Antibody Fv designs against an Anisakis simplex p53 DNA-binding domain-containing protein

The site on this Anisakis simplex p53 DNA-binding domain-containing protein is chemically mixed. Nonpolar side chains on its strands lie beside loops bearing lysines and acidic residues, so an antibody must cover greasy surface without leaving nearby polar groups unpartnered. All structures and outcomes here are computed, and experiments might show otherwise.

Target sequence: MKISVEPASKRKTSDYVFQSADRMLFARPFVYIPFIMELKRVPPADAVLQIMACYSRHEHSMVAVKRCAHHLSTDDTMIREHFIQCEHQSAVYVNCATPNDPSFIMLPLNELFSSLSPLFIPLKFTCFSSCTGGINRRAVHISFVLKSKLVYD

Starting Fv: VH: DVQLVESGGGLVQPGGSRKLSCSASGFSLSYNDMHWVRQAPEKGLEWVAYIDIVQNKRYYADTVKGRFTISRDDPKNTLFLQMTSLRSEDTAMYYCVREQLRPGVSIVDFWGQGTTLTVSS VL: DIVMTQATSSVPVTPGESVSISCRSSKSVVDINGYNELYWFLQRPGQSPQLLIYRASNRYSGVPDRFSGSGSGTAFTLTISRLEAEDVGVYYCMQDVQIPVTFGAGTKLELK

Predicted structure:
């Protein structure tokens, strides 16, 4: 499985810039960023992609990435607690029982992945990296984990 | 506290039908996968059925396919097993089992108390 | 289907001793991410099964450290050090790498 970001057109460089050499993404909040997933073969019918944000530095690895209180309070959607949100309507949002466990997305692949074509995963980030009480300028990475209970290979 | 309470067992004649219920508390079925597992008297554990939260896909052991249906009612936080065409070999203690979804892992971690189904003339 | 085999059906034990229980699978239980999806449960007399070990070697929350799991691929061992009287019951291994989910037949620990 390979994850990348679609190169920005000139018009979209104000929304995000991806530096492929360093694998660094610089993105505005609240706009969908086109992540690309490639698999070498068609996934099993029950395949699900788990997507979540993690702090990159070891000293913060046990801390859940959460929205700041301001952005949380001004959002009345059912998924308002989720820092990462996916444009695909099939995405399932999981809220963990403990406050320190990260929330995450489960994206079923069976209707989205056609043979031989890359899958676009549009993700938006619902807080600024500078938000006090939220990320507060800590480095973040996006974790993608493939899961299935059917035979694969 | 996490609790799973199964009900609806009892005595049923062969060919009969029965619906088992599992009432969950202390967590939401909306965020967890669920199983039914059974144990015949003085025998081992046999997996029966599984339902996921993603698209509500349902899977069954070959021994019950076409006869049993797993379902859930998320507003009522209740899991069900609808059983039809019951046979004597379906006699068992039936357990409701949680598979907790966590980041990077899912864990089959909590079993209910069980409800006994007896299929006999 | 993956067949889970626990070759020993019963082991007489004495409190304070160390005991090992084996489980073998007919196929690898390694998932797409490289994890062994192998569980150990304890069923005490008259009780529901309870989780001891997940992913072959991770103790579940609240499980005493005298329980340890090891192995990979197709061969697994549960070790109980300094066995206590409350540890008697039937121990089951289970794979959850693929549907259908399957259990071993169980290994009973009973006091001598």
């Amino acid at each position: 499985m390979k994850i990348s970001v679609e190169p920005a057109s000139k018009r979209k460089t104000s929304d995000y810039v991806f530096q492929s050499a360093d694998r660094m993404l610089f993105a505005r909040p609240f706009v969908y960023i086109p992540f690309i997933m490639e698999l070498k073969r068609v996934p099993p019918a029950d395949a699900v992609l788990q997507i979540m944000a993690c702090y990159s530095r070891h000293e913060h690895s046990m801390v859940a990435v959460k929205r700041c209180a301001h952005h949380l309070s001004t959002d009345d959607t059912m998924i308002r607690e989720h820092f990462i949100q996916c444009e695909h309507q099939s995405a399932v949002y999981v809220n963990c029982a403990t406050p320190n466990d990260p929330s995450f997305i489960m994206l079923p692949l069976n209707e989205l992945f056609s043979s031989l074509s890359p899958l676009f995963i549009p993700l938006k980030f619902t807080c600024f990296s500078s938000c006090t009480g939220g990320i507060n300028r800590r480095a973040v990475h996006i974790s993608f984990v493939l899961k299935s209970k059917l035979v694969y290979d | 506290d996490v609790q799973l309470v199964e009900s609806g067992g009892g005595l049923v004649q062969p060919g009969g039908s029965r619906k088992l219920s599992c009432s969950a508390s202390g967590f939401s079925l909306s965020y967890n996968d669920m199983h039914w597992v059974r144990q015949a008297p003085e025998k081992g554990l046999e997996w029966v059925a599984y339902i996921d939260i993603v698209q509500n896909k349902r899977y069954y052991a070959d021994t019950v396919k076409g006869r049993f249906t797993i379902s859930r009612d998320d507003p009522k936080n209740t899991l069900f097993l609808q059983m039809t065409s019951l046979r004597s070999e379906d006699t068992a203690m039936y357990y409701c089992v949680r598979e907790q979804l966590r980041p990077g892992v899912s864990i089959v971690d909590f079993w209910g108390q069980g409800t006994t189904l007896t299929v006999s003339s | 289907d993956i067949v889970m085999t626990q070759a020993t059906s019963s082991v007489p034990v004495t409190p304070g001793e160390s005991v090992s229980i084996s489980c073998r699978s007919s196929k690898s239980v390694v998932d797409i991410n490289g994890y062994n999806e192998l569980y150990w449960f304890l069923q005490r007399p008259g009780q529901s099964p309870q989780l001891l070990i997940y992913r072959a070697s991770n103790r579940y929350s609240g499980v005493p450290d005298r329980f340890s799991g090891s192995g990979s691929g197709t061969a697994f061992t549960l070790t109980i050090s300094r066995l206590e009287a409350e540890d008697v019951g039937v121990y089951y291994c289970m794979q959850d790498v693929q549907i259908p989910v399957t259990f071993g037949a169980g290994t009973k620990l009973e006091l001598k």

Numbering is sequential along each chain. Residues marked heavy or light belong to the antibody, and all others to the target. The template is the best design so far, initially the starting Fv.

Design 1. Flagging heavy Y31N/V105D: predicted binding is looser than the template's. In the template, heavy Tyr31 in CDR-H1 rests on Val94 and Asn95 and hydrogen-bonds to the latter, while heavy Val105 in CDR-H3 only grazes Lys147. Losing the ring may cost packing, but the variant cannot be placed reliably, so the cause stays open.

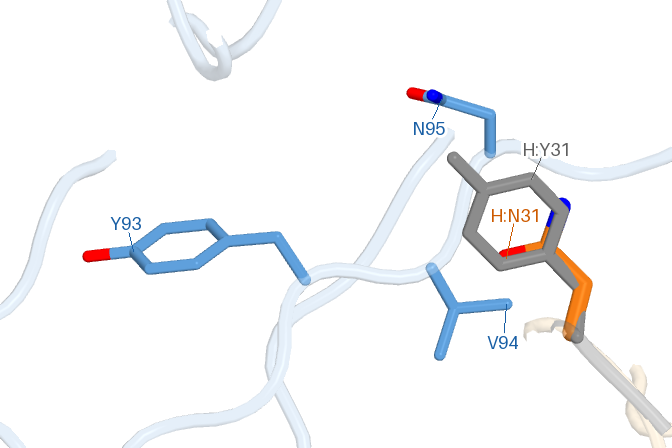
Heavy Y31N near target Tyr93, Val94 and Asn95, with the old side chain gray, the new one orange and target residues blue. In every panel, a dashed line is a polar contact in that particular model; only those that persist from model to model count as bonds in the text.

Design 2. The Fv carrying heavy Y31D/Q100Y is predicted to bind about as well as the template. Heavy Asp31 still lies against Val94 and Asn95 and bonds to the Asn95 backbone, suggesting that a ring is dispensable here. In CDR-H3, heavy Tyr100 packs against and hydrogen-bonds to Asp101, where glutamine made no lasting contact. Neither change is kept.

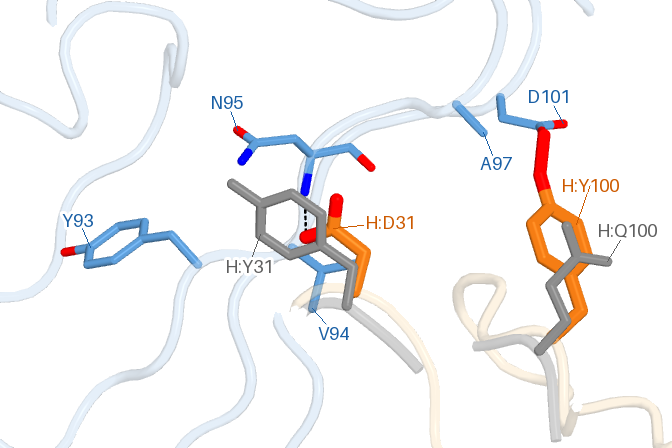
Heavy Y31D/Q100Y with target Tyr93, Val94, Asn95, Ala97 and Asp101.

Design 3. With heavy Y31Q/L101P, the Fv is a stronger predicted hit than the template. Heavy Gln31 trades the tyrosine's contacts for a hydrogen bond to the Tyr93 backbone, a natural partner for an amide. In CDR-H3, heavy Leu101 only brushed Phe104, whereas proline settles onto both Phe104 and Met106. Heavy Tyr59 also gains packing on Leu150. Either change could be responsible, and both enter the template.

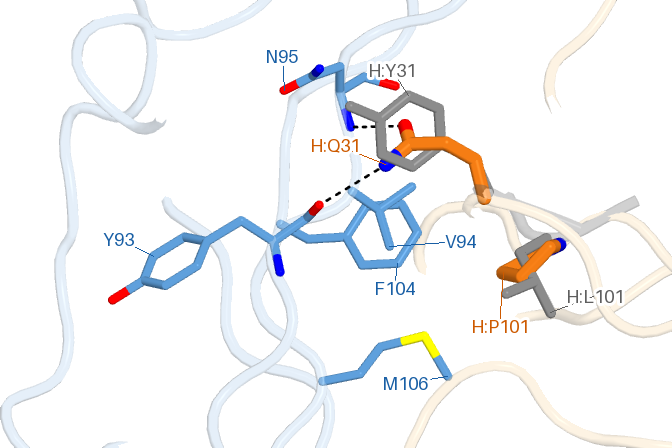
Heavy Y31Q/L101P with target Tyr93, Val94, Asn95, Phe104 and Met106.

Design 4. Heavy Q31N/Q100R with light I32E is expected to loosen binding. The shorter heavy Asn31 leaves Tyr93 for Val94 and the Asn95 backbone. Light Glu32 in CDR-L1 exchanges packing on Leu146 for a bond to the Ser148 backbone. Salt bridges form from heavy Arg100 to Asp101 and from light Glu37 to Lys147, but apparently do not offset the losses, which include heavy Arg102's backbone bond to Gln50.

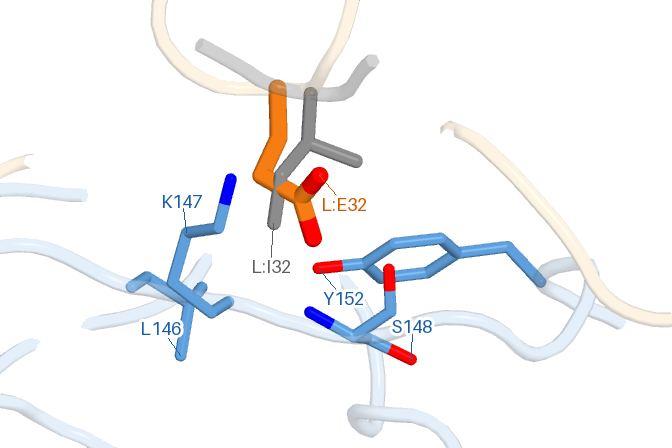
Light I32E with target Leu146, Lys147, Ser148 and Tyr152.

Design 5. The Fv carrying heavy Y59R/P103G falls far short of the template in predicted binding. Heavy Pro103 in CDR-H3 sits on the nonpolar patch of Met52, Pro102 and Phe104, which glycine hardly reaches. Glycine may also make the loop floppier. In CDR-H2, heavy Arg59 only skims Leu150, where tyrosine packed. Both losses plausibly contribute.

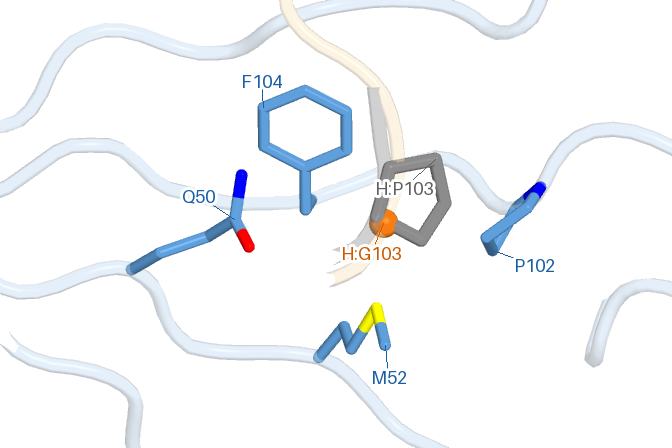
Heavy P103G with target Gln50, Met52, Pro102 and Phe104.

Design 6. Heavy Q31F/Q55D gives a much weaker predicted hit, with no dependable binding pose. Phenylalanine cannot make heavy Gln31's side-chain bond to Tyr93. Heavy Gln55 in CDR-H2 lies on Pro108 and bonds to Asn110, and a shorter, charged aspartate may do neither well.

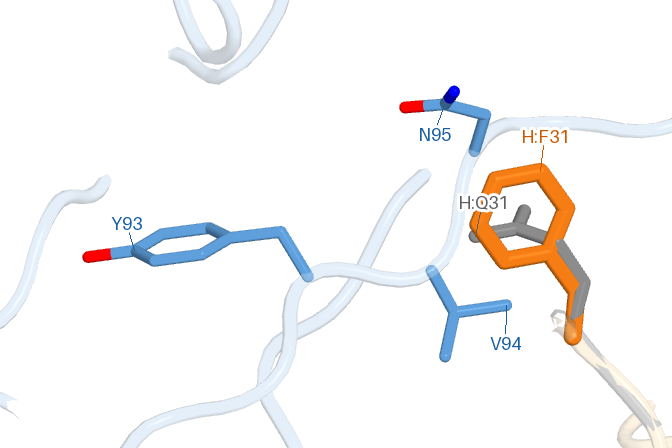
Heavy Q31F, laid onto the earlier design's pose, with target Tyr93, Val94 and Asn95.

Design 7. Flagging heavy Y59R/R102I with light I32L: modelled binding is far looser. In the template these positions supply, respectively, packing on Leu150, a backbone bond to Gln50 and packing on Leu146. The variant's placement is too uncertain to say which survive. It shares heavy Y59R with design 5, which casts suspicion on that change without isolating it.

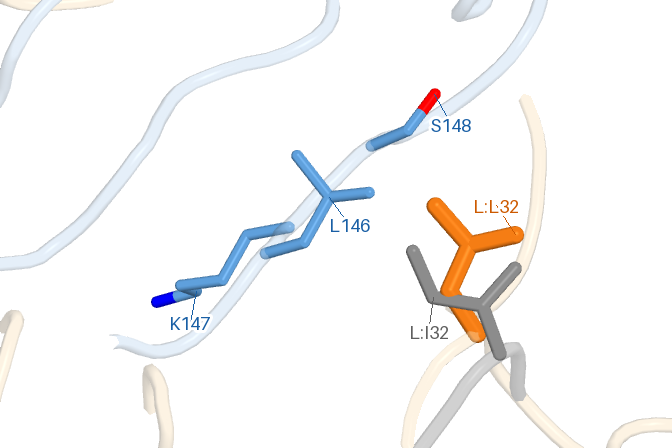
Light I32L with target Leu146, Lys147 and Ser148.

Design 8. The Fv carrying heavy P101L with light I99V is expected to underperform the template. Heavy Leu101 keeps Phe104 but loses Met106. Light Val99 in CDR-L3 preserves isoleucine's packing and backbone-to-backbone bond with Lys149. The lost Met106 contact is the more evident explanation, though it may reflect this particular setting rather than leucine itself.

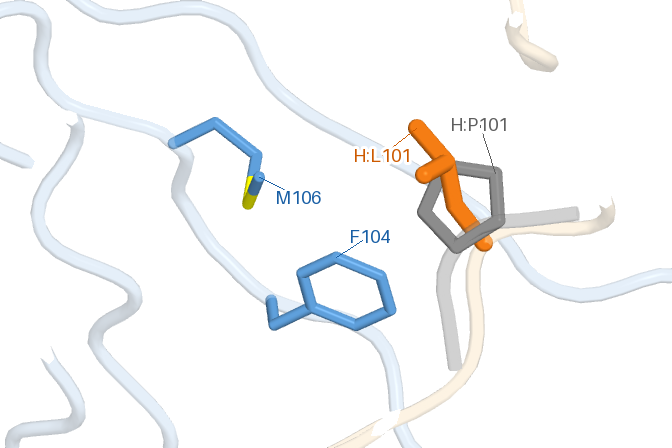
Heavy P101L with target Phe104 and Met106.

Design 9. With heavy K57L/Y59T/P101K, the predicted hit is far weaker, and no trustworthy pose emerges. Heavy Lys57 in CDR-H2 only grazed Ala45 and Asn110, but the other changes remove the ring on Leu150 and put a charge where proline met Phe104 and Met106. Either could disturb nonpolar packing.

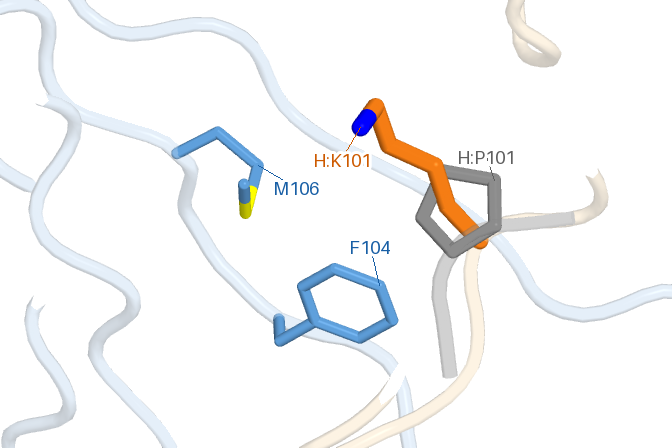
Heavy P101K with target Phe104 and Met106.

Design 10. Heavy Q31N/Q100R gives looser predicted binding than the template, so the pair from design 4 also falls behind without the light-chain change. Heavy Asn31 touches Val94 but lacks the Tyr93 bond. Heavy Arg100 and heavy Arg102 both pair with Asp101, while packing is lost from heavy Tyr59 to Leu150, heavy Pro101 to Met106 and heavy Pro103 to Phe104. Charge pairing seems a poor exchange for that fit.

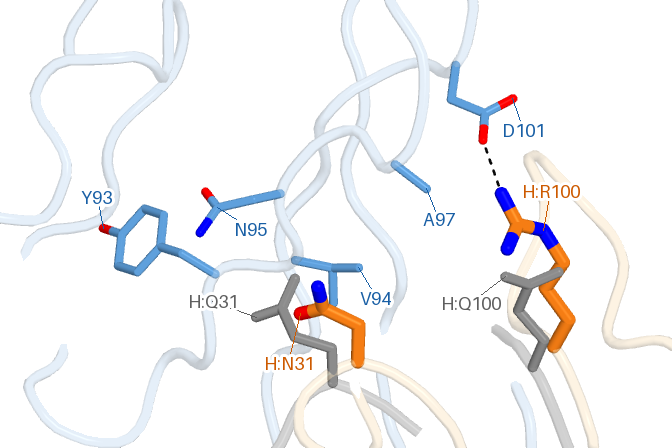
Heavy Q31N/Q100R with target Tyr93, Val94, Asn95, Ala97 and Asp101.

Design 11. The Fv carrying heavy D52R/G104K is predicted to outperform the template. In CDR-H2, heavy Asp52 had no stable partner, while arginine packs against Asp46 and bonds to its backbone. A positive group presumably suits that acidic neighbor. In CDR-H3, heavy Lys104 retains glycine's backbone bond to Gln50 and adds one to Lys147. Heavy Arg102 gains a salt bridge to Asp101 and a backbone bond to Lys147, and heavy Val54 meets Val92, although heavy Tyr59 leaves Leu150. Both changes are carried forward.

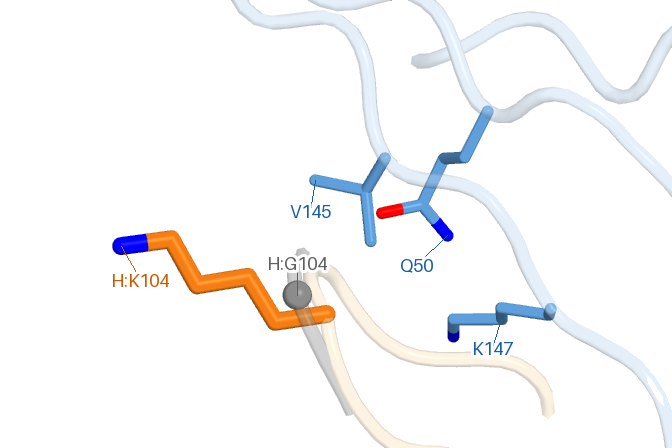
Heavy G104K with target Gln50, Val145 and Lys147.

Design 12. Heavy R102P/V105Y with light V97L makes a much weaker predicted hit. Heavy Pro102 has neither a charge nor a backbone NH, and arginine's links to Asp101, Gln50 and Lys147 disappear, as does heavy Lys104's bond to Gln50. The larger heavy Tyr105 and light Leu97 remain as peripheral as the valines they replace, making proline the likeliest cause.

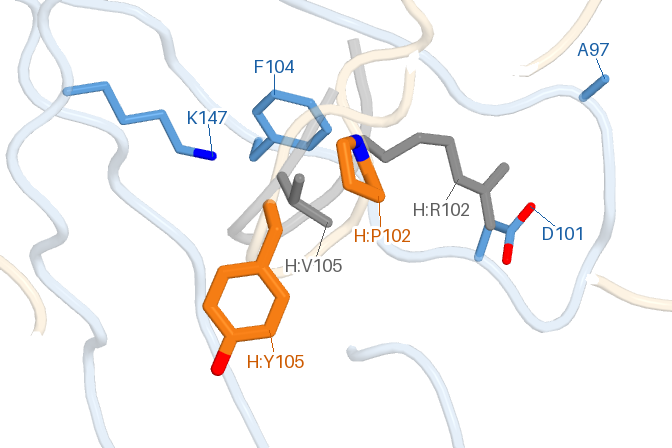
Heavy R102P/V105Y with target Ala97, Asp101, Phe104 and Lys147.

Design 13. Flagging light I32R/I99V: computed binding is practically indistinguishable from the template's. Light Arg32 largely gives up isoleucine's packing on Leu146, Lys147 and Tyr152, while light Val99 again holds Lys149. Heavy Arg102 loses its Lys147 bond, but new bonds from heavy Tyr59 to Asp46 and light Asp96 to Lys149 may compensate. The template stands.

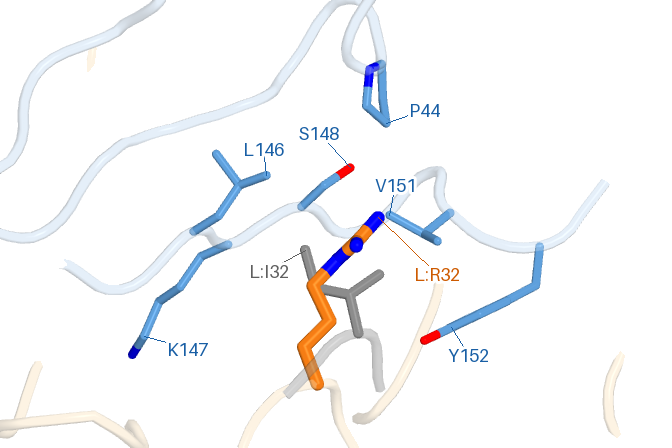
Light I32R with target Pro44, Leu146, Lys147, Ser148, Val151 and Tyr152.

Design 14. The Fv carrying heavy Q31D/K104G is expected to bind less well than the template. Heavy Gln31 by now bonds to the backbones of Tyr93 and Asn95, and aspartate keeps only the latter bond, with some local packing. Heavy Gly104 keeps Gln50 but releases Lys147, and heavy Arg102 loses Asp101 and Lys147. Heavy Lys104 may therefore help position its loop, though position 31 could share the blame.

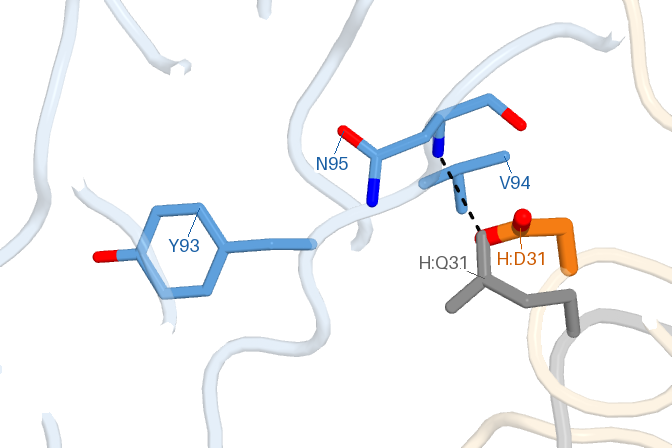
Heavy Q31D with target Tyr93, Val94 and Asn95.

Design 15. Heavy P101L/V108Y with light I32D yields a stronger predicted hit. Heavy Tyr108 in CDR-H3 hydrogen-bonds to Lys149, where valine had no steady contact. Light Asp32 trades nonpolar packing for a bond to Tyr152, and nearby light Asp31 and light Glu37 form salt bridges with Lys147. Heavy Leu101 loses Phe104 but, unlike in design 8, holds Met106. Heavy Lys104 gains packing on Val145, while heavy Arg102 loses its Lys147 bond. Better pairing of the target's lysines may explain the gain, and all three changes join the template.

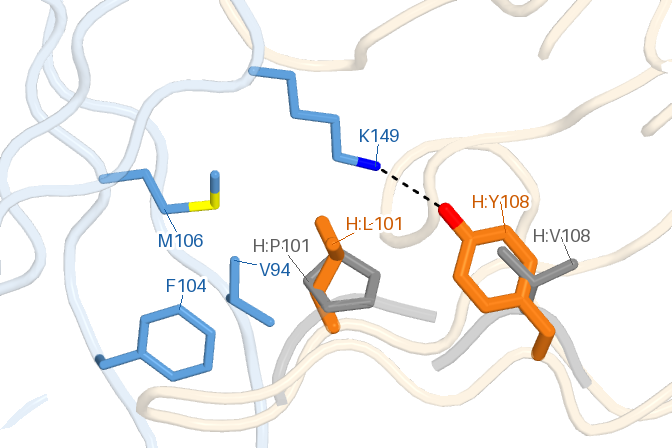
Heavy P101L/V108Y with target Val94, Phe104, Met106 and Lys149.

Design 16. Heavy R58K/P103L with light N58T leaves predicted binding about level. Neither position 58 engages the target before or after. Heavy Leu103 keeps Met52 and shifts from Pro102 and Phe104 to Gln50 and Val145, so another nonpolar side chain seems able to serve here. Heavy Lys104 loses Met52, and heavy Tyr59 regains Leu150. The template is unchanged.

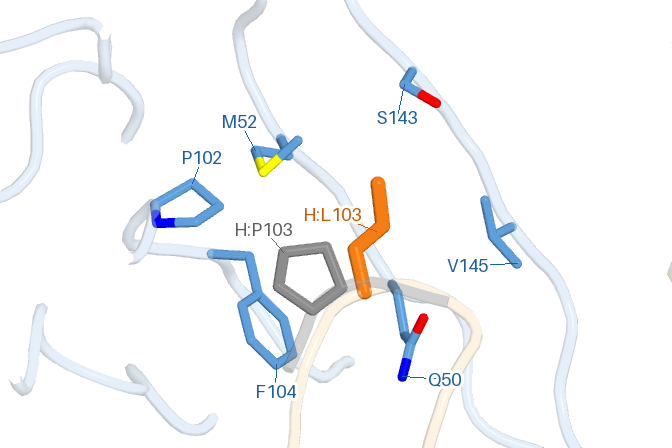
Heavy P103L with target Gln50, Met52, Pro102, Phe104, Ser143 and Val145.

Design 17. The Fv carrying heavy Y59K/K104E is predicted to underperform the template by a wide margin. Heavy Lys104 bonded through its backbone to Gln50 and Lys147 and lay across Met52 and Val145, whereas glutamate makes no sustained contact. Its shorter nonpolar stem may suit that surface poorly. Heavy Lys59 finds Val151, where tyrosine only brushed Asp46, but heavy Arg52, heavy Val54 and heavy Leu101 all lose packing.

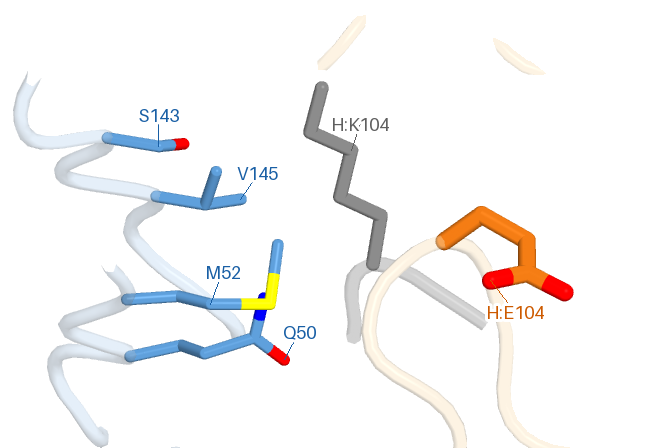
Heavy K104E with target Gln50, Met52, Ser143 and Val145.

The best overall is design 15, with a confidently modelled interface and far better predicted binding than the starting Fv. It carries heavy Y31Q/D52R/G104K/V108Y and light I32D, with heavy position 101 back at leucine.

Final Fv: VH: DVQLVESGGGLVQPGGSRKLSCSASGFSLSQNDMHWVRQAPEKGLEWVAYIRIVQNKRYYADTVKGRFTISRDDPKNTLFLQMTSLRSEDTAMYYCVREQLRPKVSIYDFWGQGTTLTVSS VL: DIVMTQATSSVPVTPGESVSISCRSSKSVVDDNGYNELYWFLQRPGQSPQLLIYRASNRYSGVPDRFSGSGSGTAFTLTISRLEAEDVGVYYCMQDVQIPVTFGAGTKLELK

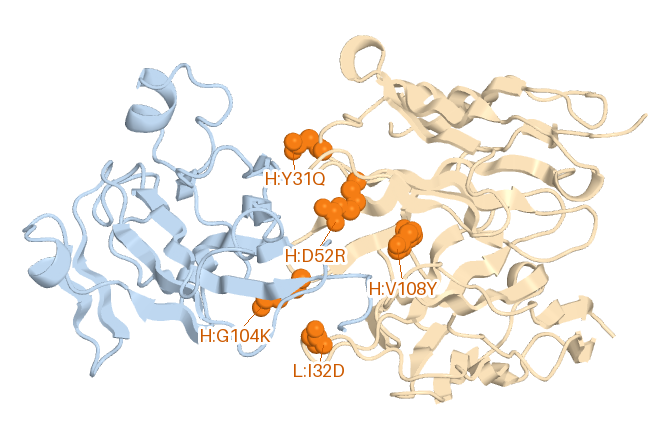
The final complex, with the target pale blue, the Fv pale orange and side chains that differ from the start as orange spheres.

The predictions favor nonpolar cover on the strands. Heavy Ile53 and heavy Val54 together cover Val48, Val92, Met106 and Pro108. Heavy position 101 takes leucine or proline against Met106, and heavy position 103 takes proline or leucine against Met52. Lysine at heavy position 104 combines packing on Met52 and Val145 with backbone bonds to Gln50 and Lys147.

Around this patch, the models favor matched polar groups. Heavy Gln31 reaches the Tyr93 and Asn95 backbones, heavy Gln55 meets Asn110, and heavy Arg52 and heavy Arg102 face Asp46 and Asp101. Lys147 pairs with light Asp31 and light Glu37, while light Asp32 bonds to Tyr152. Lys149 is held by heavy Glu99, heavy Tyr108, light Asp96 and the backbone of light Ile99.

On the heavy chain, the predictions disfavor asparagine or phenylalanine at 31, aspartate at 55, arginine at 100, lysine at 101, glycine at 103, glutamate at 104 and the tested replacements of Tyr59 and Arg102. Each came with other changes, so these cautions are inferences. In these models, an added salt bridge is not enough when packing or backbone bonds are lost around it.